The target is a bacterial molybdenum cofactor carrier.

Target sequence: MIEILISGGQAGADRAALDVAIRHGFPHWGWCPAGRKAEDGPIGGQYHLTETPSAKYFQRTEWNVRDADGTVVFTFGDRATGGSLRTIAFARKHGKPCLHISREHCYQPALDLQQFVELHNIKRLNVAGSRESKNPGIHLWVMGVIEDAFFWSENHPYTLGGPGEG

Starting minibinder: QLTIYIVRLDSEDEYVDFKLVILIELDGEQAIFFFNENNDMYFLSDDDDDDDAAEAGSDSEIEQELEAIARQILELLQQ

This is the structural model for those sequences.
């Protein structure tokens, strides 16, 4: 089972992971660019992130892959492009498992994420993916996926293994 | 100090348009080059936007040298 959620703090998929962690009092951390750079301005202090020496996004991207047990990448489209391609390349460089979840192709993203974490015994999960400006709505979608994958029992204490009124 | 990582991608299994990645680290600088099935070379800008992926042609002397190294590596891999 995961023990910490890691991300780079960018608006969108990254930020969603941190917001879920904070919502549930769950450990979170990650490397962020020097200056806490993100598309919506400096990343807020509530996010427990450590700055890389560089302000370049790719350094924090690589270090988050390196320092996690595995990485999940969220996109709306079916092809990994841009920073998602870079994340996949870093995962292969560092010999780390990597899962790409596309909303367009994935029928049960929370189940896929659970199985990925279980298969690779991932405790430190790095979350990456599209930024909000490129895929409006991805923050909310990623929050829902992570909630369903790892916090289902906290939201539904009397209904194991399925959704219910609770 | 120069370090080169060569990574092969499986476009069918990973849903990517590239077959090969060459990552070069030189004196604390890093460049990543992607090659498609036609051996066209692409690189990414420092943001997460895939629209910034472009064929090589940088005006920077350092990036041009790293691009040349990446092309030489590709040629050797095809032998």
């Amino acid at each position: 089972m995961i023990e910490i959620l890691i991300s780079g703090g960018q608006a969108g998929a990254d930020r969603a992971a941190l917001d879920v962690a904070i919502r549930h009092g769950f450990p979170h951390w990650g490397w962020c660019p020097a200056g806490r750079k993100a598309e919506d301005g400096p990343i807020g202090g509530q996010y427990h992130l450590t700055e890389t020496p560089s302000a370049k996004y790719f350094q924090r991207t690589e270090w988050n892959v390196r320092d996690a047990d595995g990485t999940v990448v969220f996109t709306f489209g079916d092809r990994a492009t841009g920073g998602s391609l870079r994340t996949i390349a870093f995962a292969r460089k560092h010999g780390k498992p990597c899962l790409h979840i596309s909303r367009e192709h994935c029928y049960q993203p929370a189940l896929d994420l659970q199985q990925f974490v279980e298969l690779h015994n991932i405790k430190r999960l790095n979350v990456a993916g599209s930024r909000e400006s490129k895929n409006p709505g991805i923050h909310l979608w990623v929050m829902g996926v992570i909630e369903d994958a790892f916090f289902w029992s906290e939201n539904h204490p009397y209904t194991l293994g399925g959704p219910g009124e609770g | 100090q120069l370090t080169i990582y060569i990574v092969r991608l499986d476009s069918e299994d990973e849903y990517v348009d590239f077959k090969l990645v060459i990552l070069i680290e030189l004196d604390g600088e890093q460049a990543i080059f992607f090659f498609n099935e036609n051996n066209d070379m692409y690189f990414l800008s420092d943001d997460d936007d895939d629209d910034d992926a472009a064929e090589a042609g940088s005006d920077s002397e350092i990036e041009q040298e790293l691009e040349a190294i990446a092309r030489q590596i590709l040629e050797l891999l095809q032998q």

All structures and binding outcomes here come from computation rather than experiment.

The first variant is Y15F, in a binder loop where Y15 makes a backbone-to-backbone hydrogen bond with target A80. In the presence of Y15F, predicted binding appears unaffected. F15 keeps that bond and also rests against target H100. A main-chain bond does not need the tyrosine hydroxyl, which probably explains the tolerance. The starting sequence remains the working design.

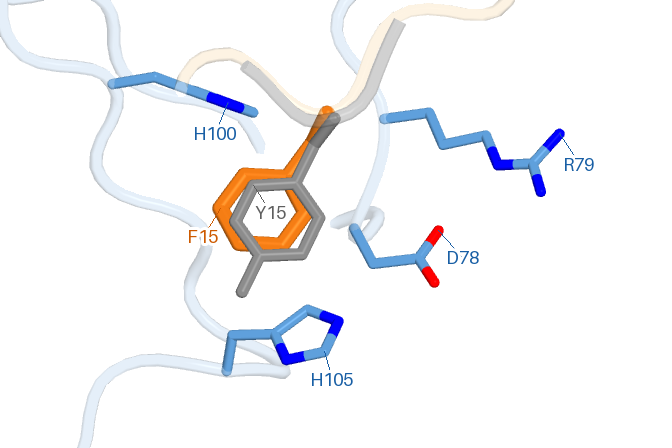
Y15F near target D78, R79, H100 and H105, with the old side chain gray, the new one orange and the target's residues blue. Here and below, any dashes link polar atoms that lie close in one sampled model; the text goes by what most predictions agree on, which may be fewer bonds.

V21L enlarges a side chain on the binder's second strand that lies against A89 in a target helix. Predicted affinity is similar to that of the working design. Leucine meets the same alanine, so the extra carbon seems to find nothing new to grip. The edit is not kept.

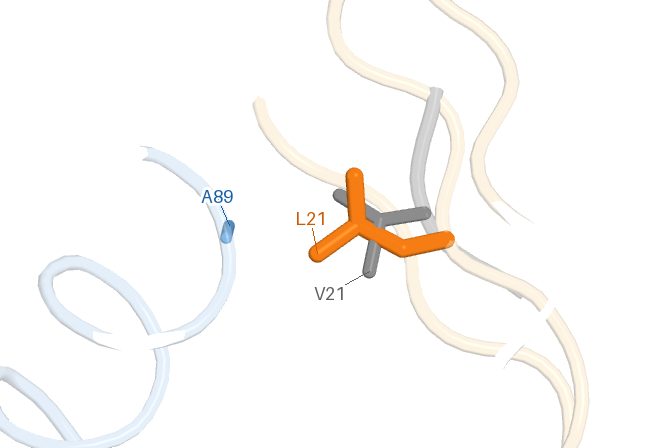
V21L beside target A89.

D49E/D50S alters the binder's acidic loop, where D49 grazes target G82 and R131, and D50 grazes target T81 and G82. With both edits in place, modelled binding is about the same. The new residues also make only glancing contacts, and binder D51 loses its salt bridge to target K134. This stretch seems loosely engaged, and neither edit is retained.

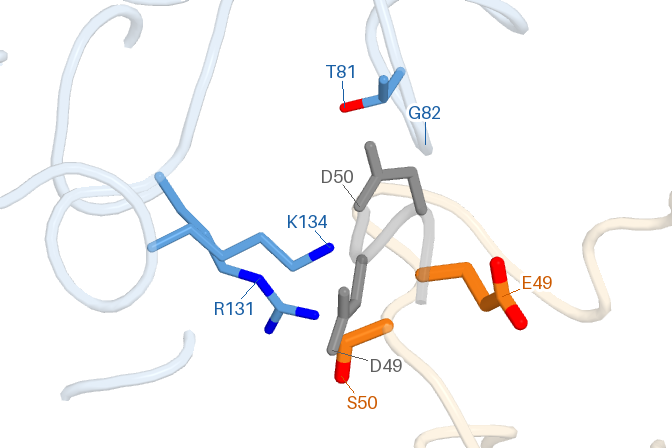
D49E/D50S with target T81, G82, R131 and K134.

I32V/F34M changes the third strand, where I32 sits against target R86 and F90, and F34 against target L85. Here the pair keeps predicted binding steady. V32 only brushes R86, while M34 still covers L85. The patch apparently tolerates some reshaping as long as it stays hydrophobic. The working design is unchanged.

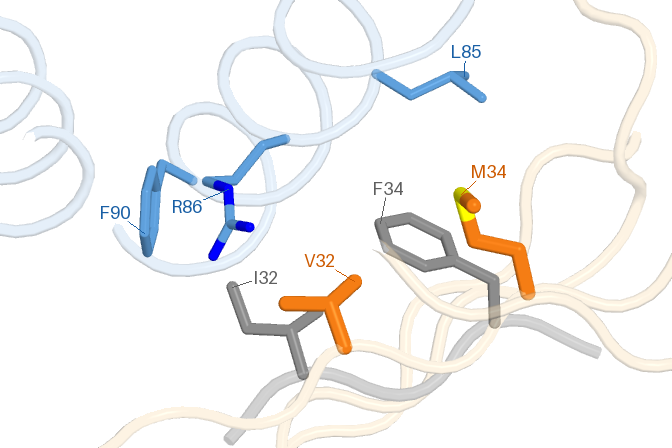
I32V/F34M facing target L85, R86 and F90.

V21K/F34I/L44I edits three strands at once, at residues that touch target A89, L85 and G82/R86, respectively. Under this variant, interaction with the target is predicted to be strongly disfavoured. The complex cannot be modelled reliably, so there are no new contacts to read. Burying a lysine charge against A89 is a plausible cause, but the two isoleucines may contribute. The variant is discarded.

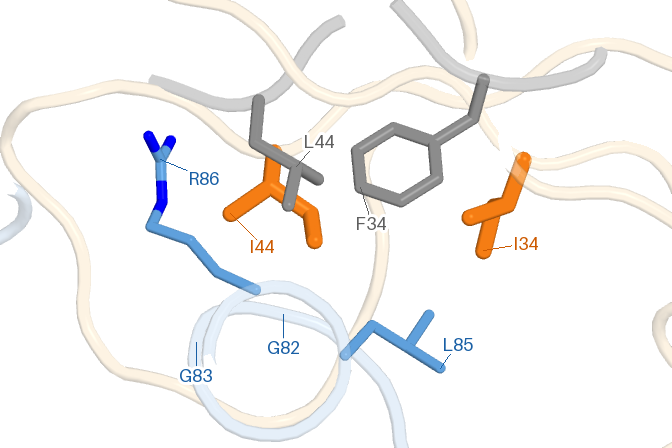
L44I and F34I with target G82, G83, L85 and R86.

In L44V/D49R, the old leucine on the fourth strand contacts target G82 and R86, and the old aspartate skims G82 and R131. In the presence of these edits, computed binding appears unaffected. V44 keeps both partners and R49 leans on target Y57, while the bridge from binder D51 to target K134 disappears. Tolerance of a charge reversal suggests that position 49 contributes little electrostatically. Neither edit is kept.

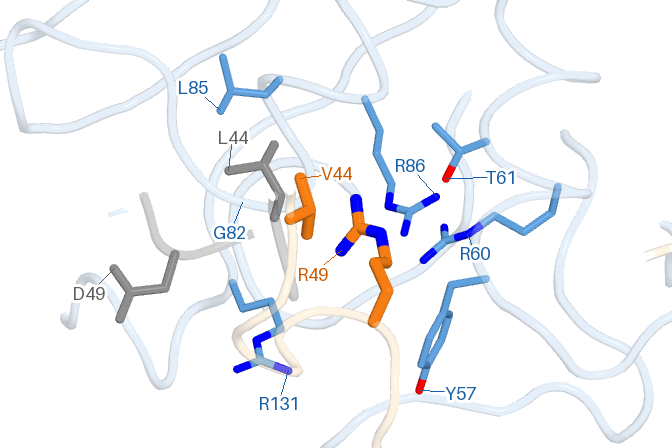
D49R/L44V with the old binder laid onto the new pose, near target Y57, R60, G82, R86 and R131.

D49E now comes alone, lengthening the acid that lies at the edge of target G82 and R131. Predicted affinity is similar to the working design's. E49 hydrogen-bonds to target Q10, contacts Y57 and forms a salt bridge with R60, but it also approaches the target's negatively charged D14. Repulsion and the cost of shedding water may offset the gains. D49 stays.

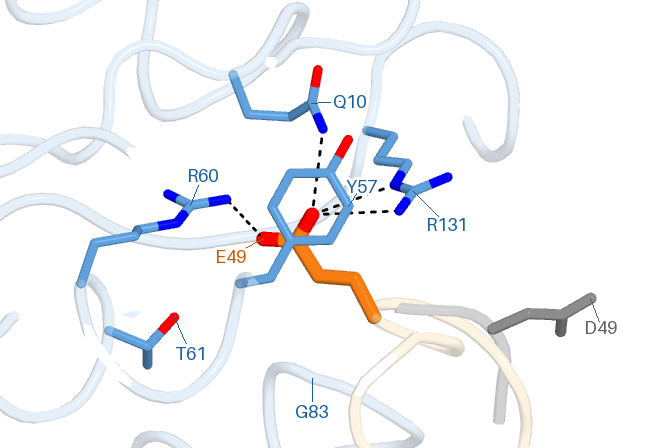
D49E with the old binder laid onto the new pose, near target Q10, Y57, R60 and R131.

V21A trims the valine that rests on target A89. With V21A in place, predicted binding is stronger than for the working design. A21 hardly reaches A89, but binder L23 now meets target K93 and binder D48 meets target Y57, although the D51 salt bridge is lost. A small side chain may let the sheet settle better against the helix, though the neutral leucine result shows there is no simple trend with size. V21A enters the working design.

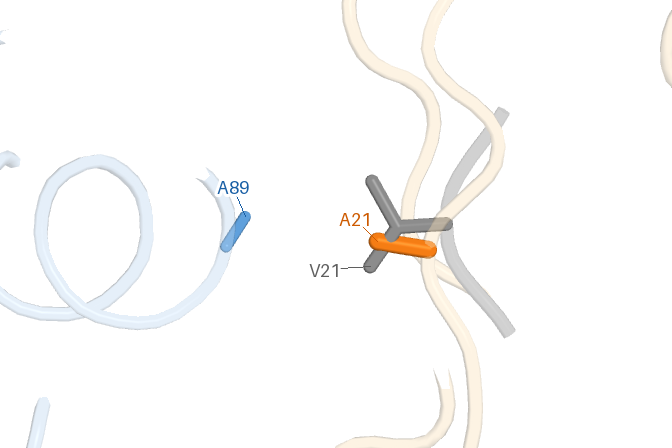
V21A opposite target A89.

Next is Y15S/L23F/Q30R. Besides its backbone bond to A80, Y15 touches target R79 and H105. L23 lies against target F90 and K93, and Q30 touches target F58 and hydrogen-bonds to E62. Here the combination raises predicted binding. S15 keeps the backbone bond and hydrogen-bonds to target H100, while F23 spans target A89, F90 and K93. R30 stays on F58 and forms a salt bridge with E62, at the price of nearing the like charge of K93. Better polar pairing and broader hydrophobic cover could both help, but the credit cannot be divided. All three edits are carried forward.

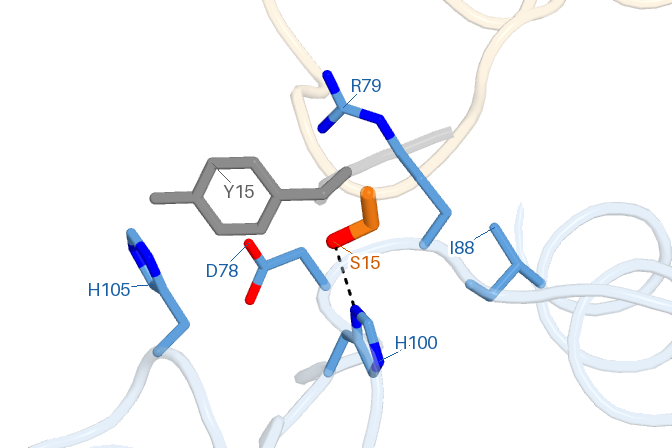
Y15S among target D78, R79, I88, H100 and H105.

R30N/D47E replaces the arginine paired with target E62 and a loop aspartate that touches target K56. Under this variant, modelled interaction with the target is unaffected. N30 retains F58 but loses the salt bridge, E47 finds no lasting partner, and binder E25 pairs with target K93. The E62 bridge therefore seems dispensable here, perhaps because repulsion from K93 leaves with it. The working design stands.

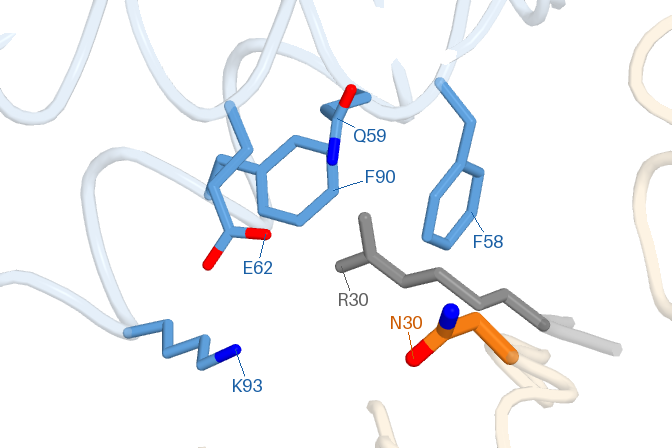
R30N near target F58, Q59, E62, F90 and K93.

Y5F/R8K/S45E involves the first and fourth strands. Y5 rests on target K93 and hydrogen-bonds to its backbone, R8 has a backbone-mediated bond to target R92, and S45 grazes target F58 and R86. In the presence of the three edits, predicted binding appears unaffected. F5 loses the hydrogen bond but stays on K93, K8 preserves the R92 bond, and E45 remains peripheral. The ring at position 5 may matter more than its hydroxyl. None is adopted.

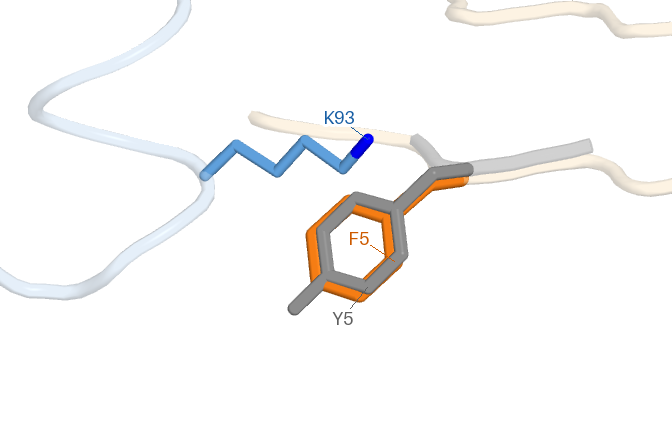
Y5F beside target K93.

S11A/D47G changes two loops: S11 has no persistent contact with the target, and D47 touches target K56. Predicted affinity is higher than for the working design. A11 stays clear of the target and G47 only skims K56, but neighbouring binder D46 gains a hydrogen bond to the backbone of target F58. Glycine allows backbone angles that other residues resist, which may help D46 into position, although an effect of S11A cannot be excluded. Both edits are carried forward.

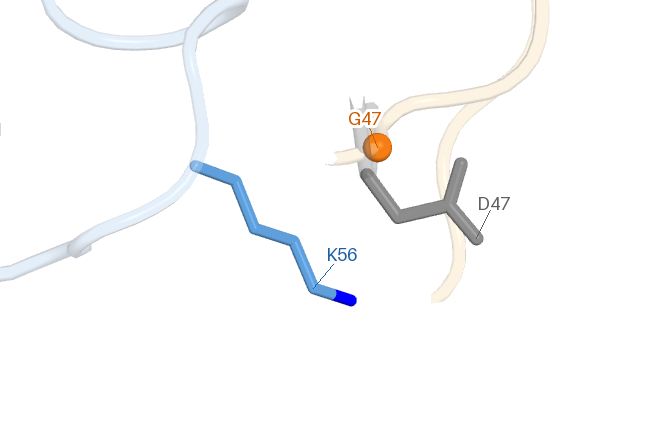
D47G next to target K56.

D48M/D52H removes two acids from the same loop. D48 just reaches target Y57, while D52 hydrogen-bonds to target T81 and forms a salt bridge with K134. With the pair in place, modelled binding is stronger than for the working design. M48 lies against target A55 and K56, H52 has no stable partner, and binder D46 adds a bond to the backbone of target Y57. Nonpolar contact and a better seated loop may outweigh the lost polar links, though neither edit is tested alone. This variant becomes the working design.

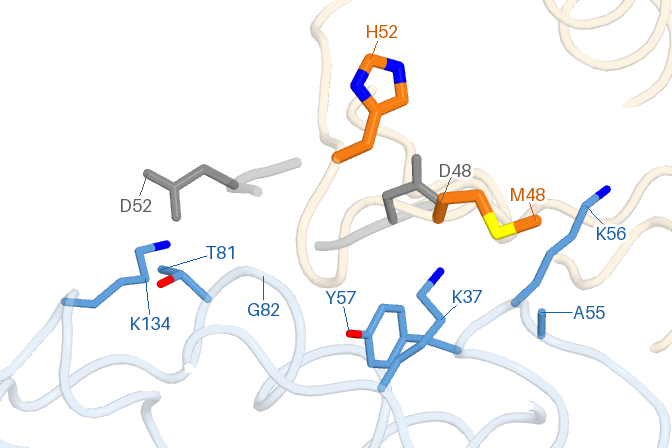
D48M/D52H with target A55, K56, Y57, T81 and K134.

D17G/D46F replaces two loop aspartates. D17 forms a salt bridge with target R79, and D46 touches target K56 and F58 while bonding to the backbone of Y57 and F58. Here the edits sharply lower predicted binding. G17 scarcely meets R79, and binder V16 leaves target L85. F46 contacts target F58, R86 and F90, but its ring cannot replace a carboxylate as a partner for backbone NH groups. Either lost polar anchor could account for the drop, and both aspartates are retained.

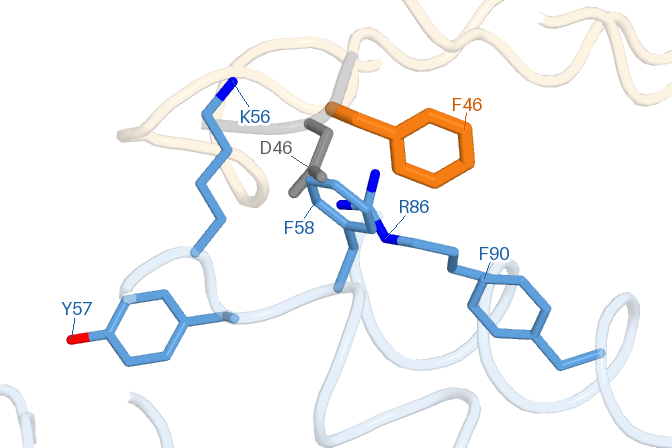
D46F among target K56, Y57, F58, R86 and F90.

In R8G/E14L/M48D, the old R8 now only brushes target R92, E14 forms a salt bridge with that arginine, and M48 covers target A55 and K56. Under this variant, interaction is expected to be heavily disfavoured. G8 makes a backbone bond to R92, and L14 touches target I88 and R92 without pairing the charge. D48 leaves its patch, binder E29 loses its bridge to K56, and binder D46 loses its bond to target Y57. Weakening both loops probably explains the result, and the variant is set aside.

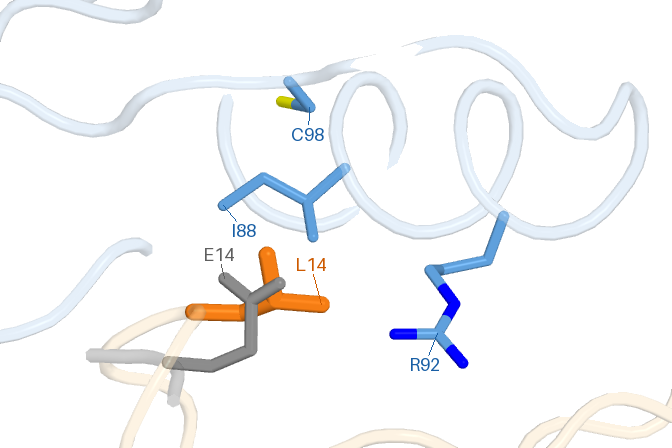
E14L near target I88, R92 and C98.

L9N/D49I replaces a first-strand leucine lying against target R92 and a loop aspartate grazing target Y57. In the presence of these edits, predicted binding appears greatly diminished. N9 hydrogen-bonds to R92, I49 remains marginal, and binder D17 loses target R79, although binder D13 gains a bridge to R92. Since position 49 has tolerated other residues, losing the leucine's nonpolar contact is the likelier cause, but it is not isolated. The edits are dropped.

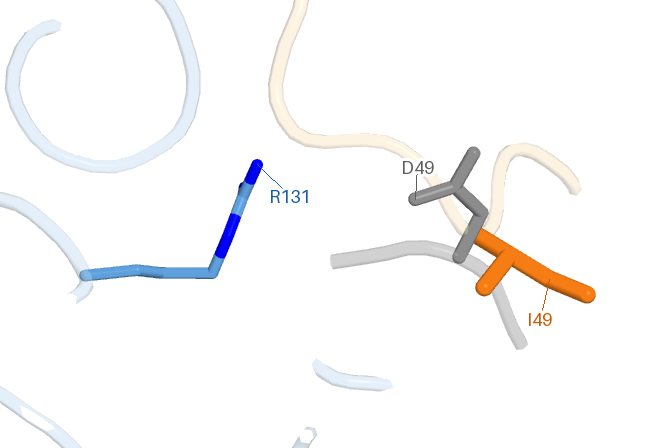
D49I near target R131.

E14P/R30M replaces the binder's salt-bridge partners for target R92 and E62. Predicted affinity is far lower than for the working design. P14 leaves R92 and only skims target D78 and R79, while M30 contacts target F58 and F90. The acidic loop rearranges too, gaining some contacts but losing the links from binder D46 to target Y57 and binder D50 to target R86. Position 30 did without its bridge earlier, so suspicion falls on proline, which removes a charge and constrains the backbone. The working design is unchanged.

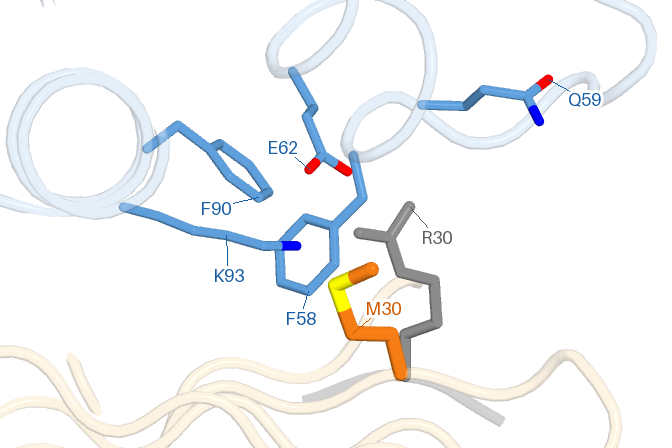
R30M with target F58, Q59, E62, F90 and K93.

A21G/F23Y/L44K edits the sheet. A21 now makes no consistent target contact, F23 covers target A89, F90 and K93, and L44 lies against target G82, L85 and R86. With these edits in place, modelled binding is much weaker. G21 stays out of contact, Y23 keeps only F90, K44 merely grazes target F58 and R86, and binder R30 loses target E62. Polar groups in a hydrophobic patch, a positive charge near R86 and a strand loosened by glycine could each be responsible. The variant is not kept.

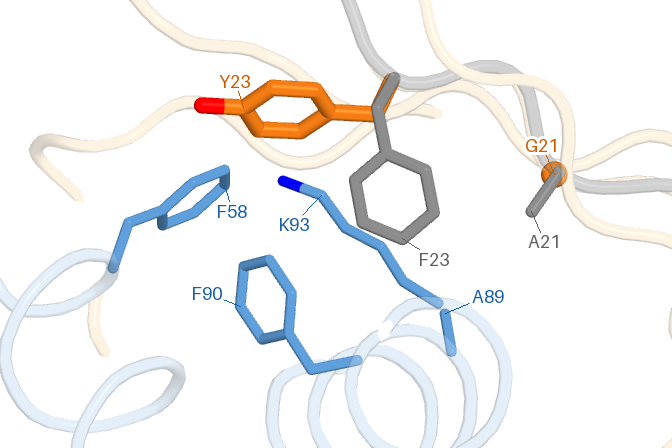
F23Y/A21G facing target F58, A89, F90 and K93.

The best design overall carries S11A/Y15S/V21A/L23F/Q30R/D47G/D48M/D52H. It is predicted to bind far better than the start, with a confidently modelled interface.

Final minibinder: QLTIYIVRLDAEDESVDFKLAIFIELDGERAIFFFNENNDMYFLSDGMDDDHAAEAGSDSEIEQELEAIARQILELLQQ

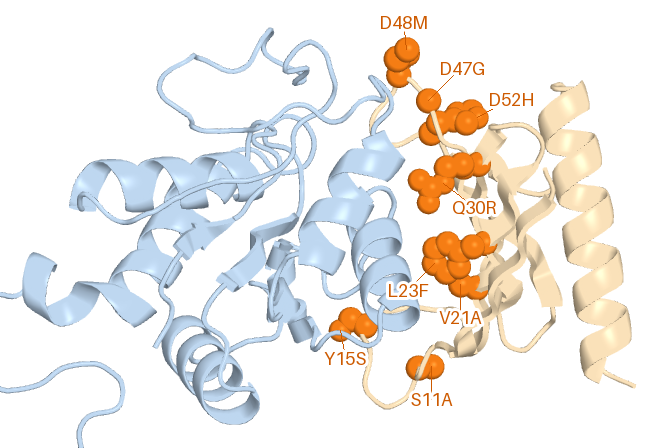
The whole final complex, with the target pale blue, the binder pale orange and side chains that differ from the start as orange spheres.

For this target, the predictions favor a hydrophobic binder face over the helix bearing L85, I88, A89 and F90, and over nearby F58. Binder V16, F18, F23, I32, F34 and L44 supply that face, with alanine preferred at position 21. Binder Y5, V7 and L9 cover target R92 and K93. Several of these positions accept conservative hydrophobic swaps.

Around this core, the models favor acids at binder positions 14 and 17, facing target R92 and R79, and at position 46, facing the backbone of target Y57 and F58. The favored combinations also include serine at 15 for target H100, glycine at 47, and methionine at 48 against target A55 and K56. Binder D50 pairs with target R60 and R86 in the final model, whereas positions 30 and 49 appear more permissive.

The predictions argue against lysine in the hydrophobic face, a polar replacement for L9, and trading the anchoring acids for nonpolar residues or glycine. Each warning comes from edits made in combination, so the blame on any one position remains an inference.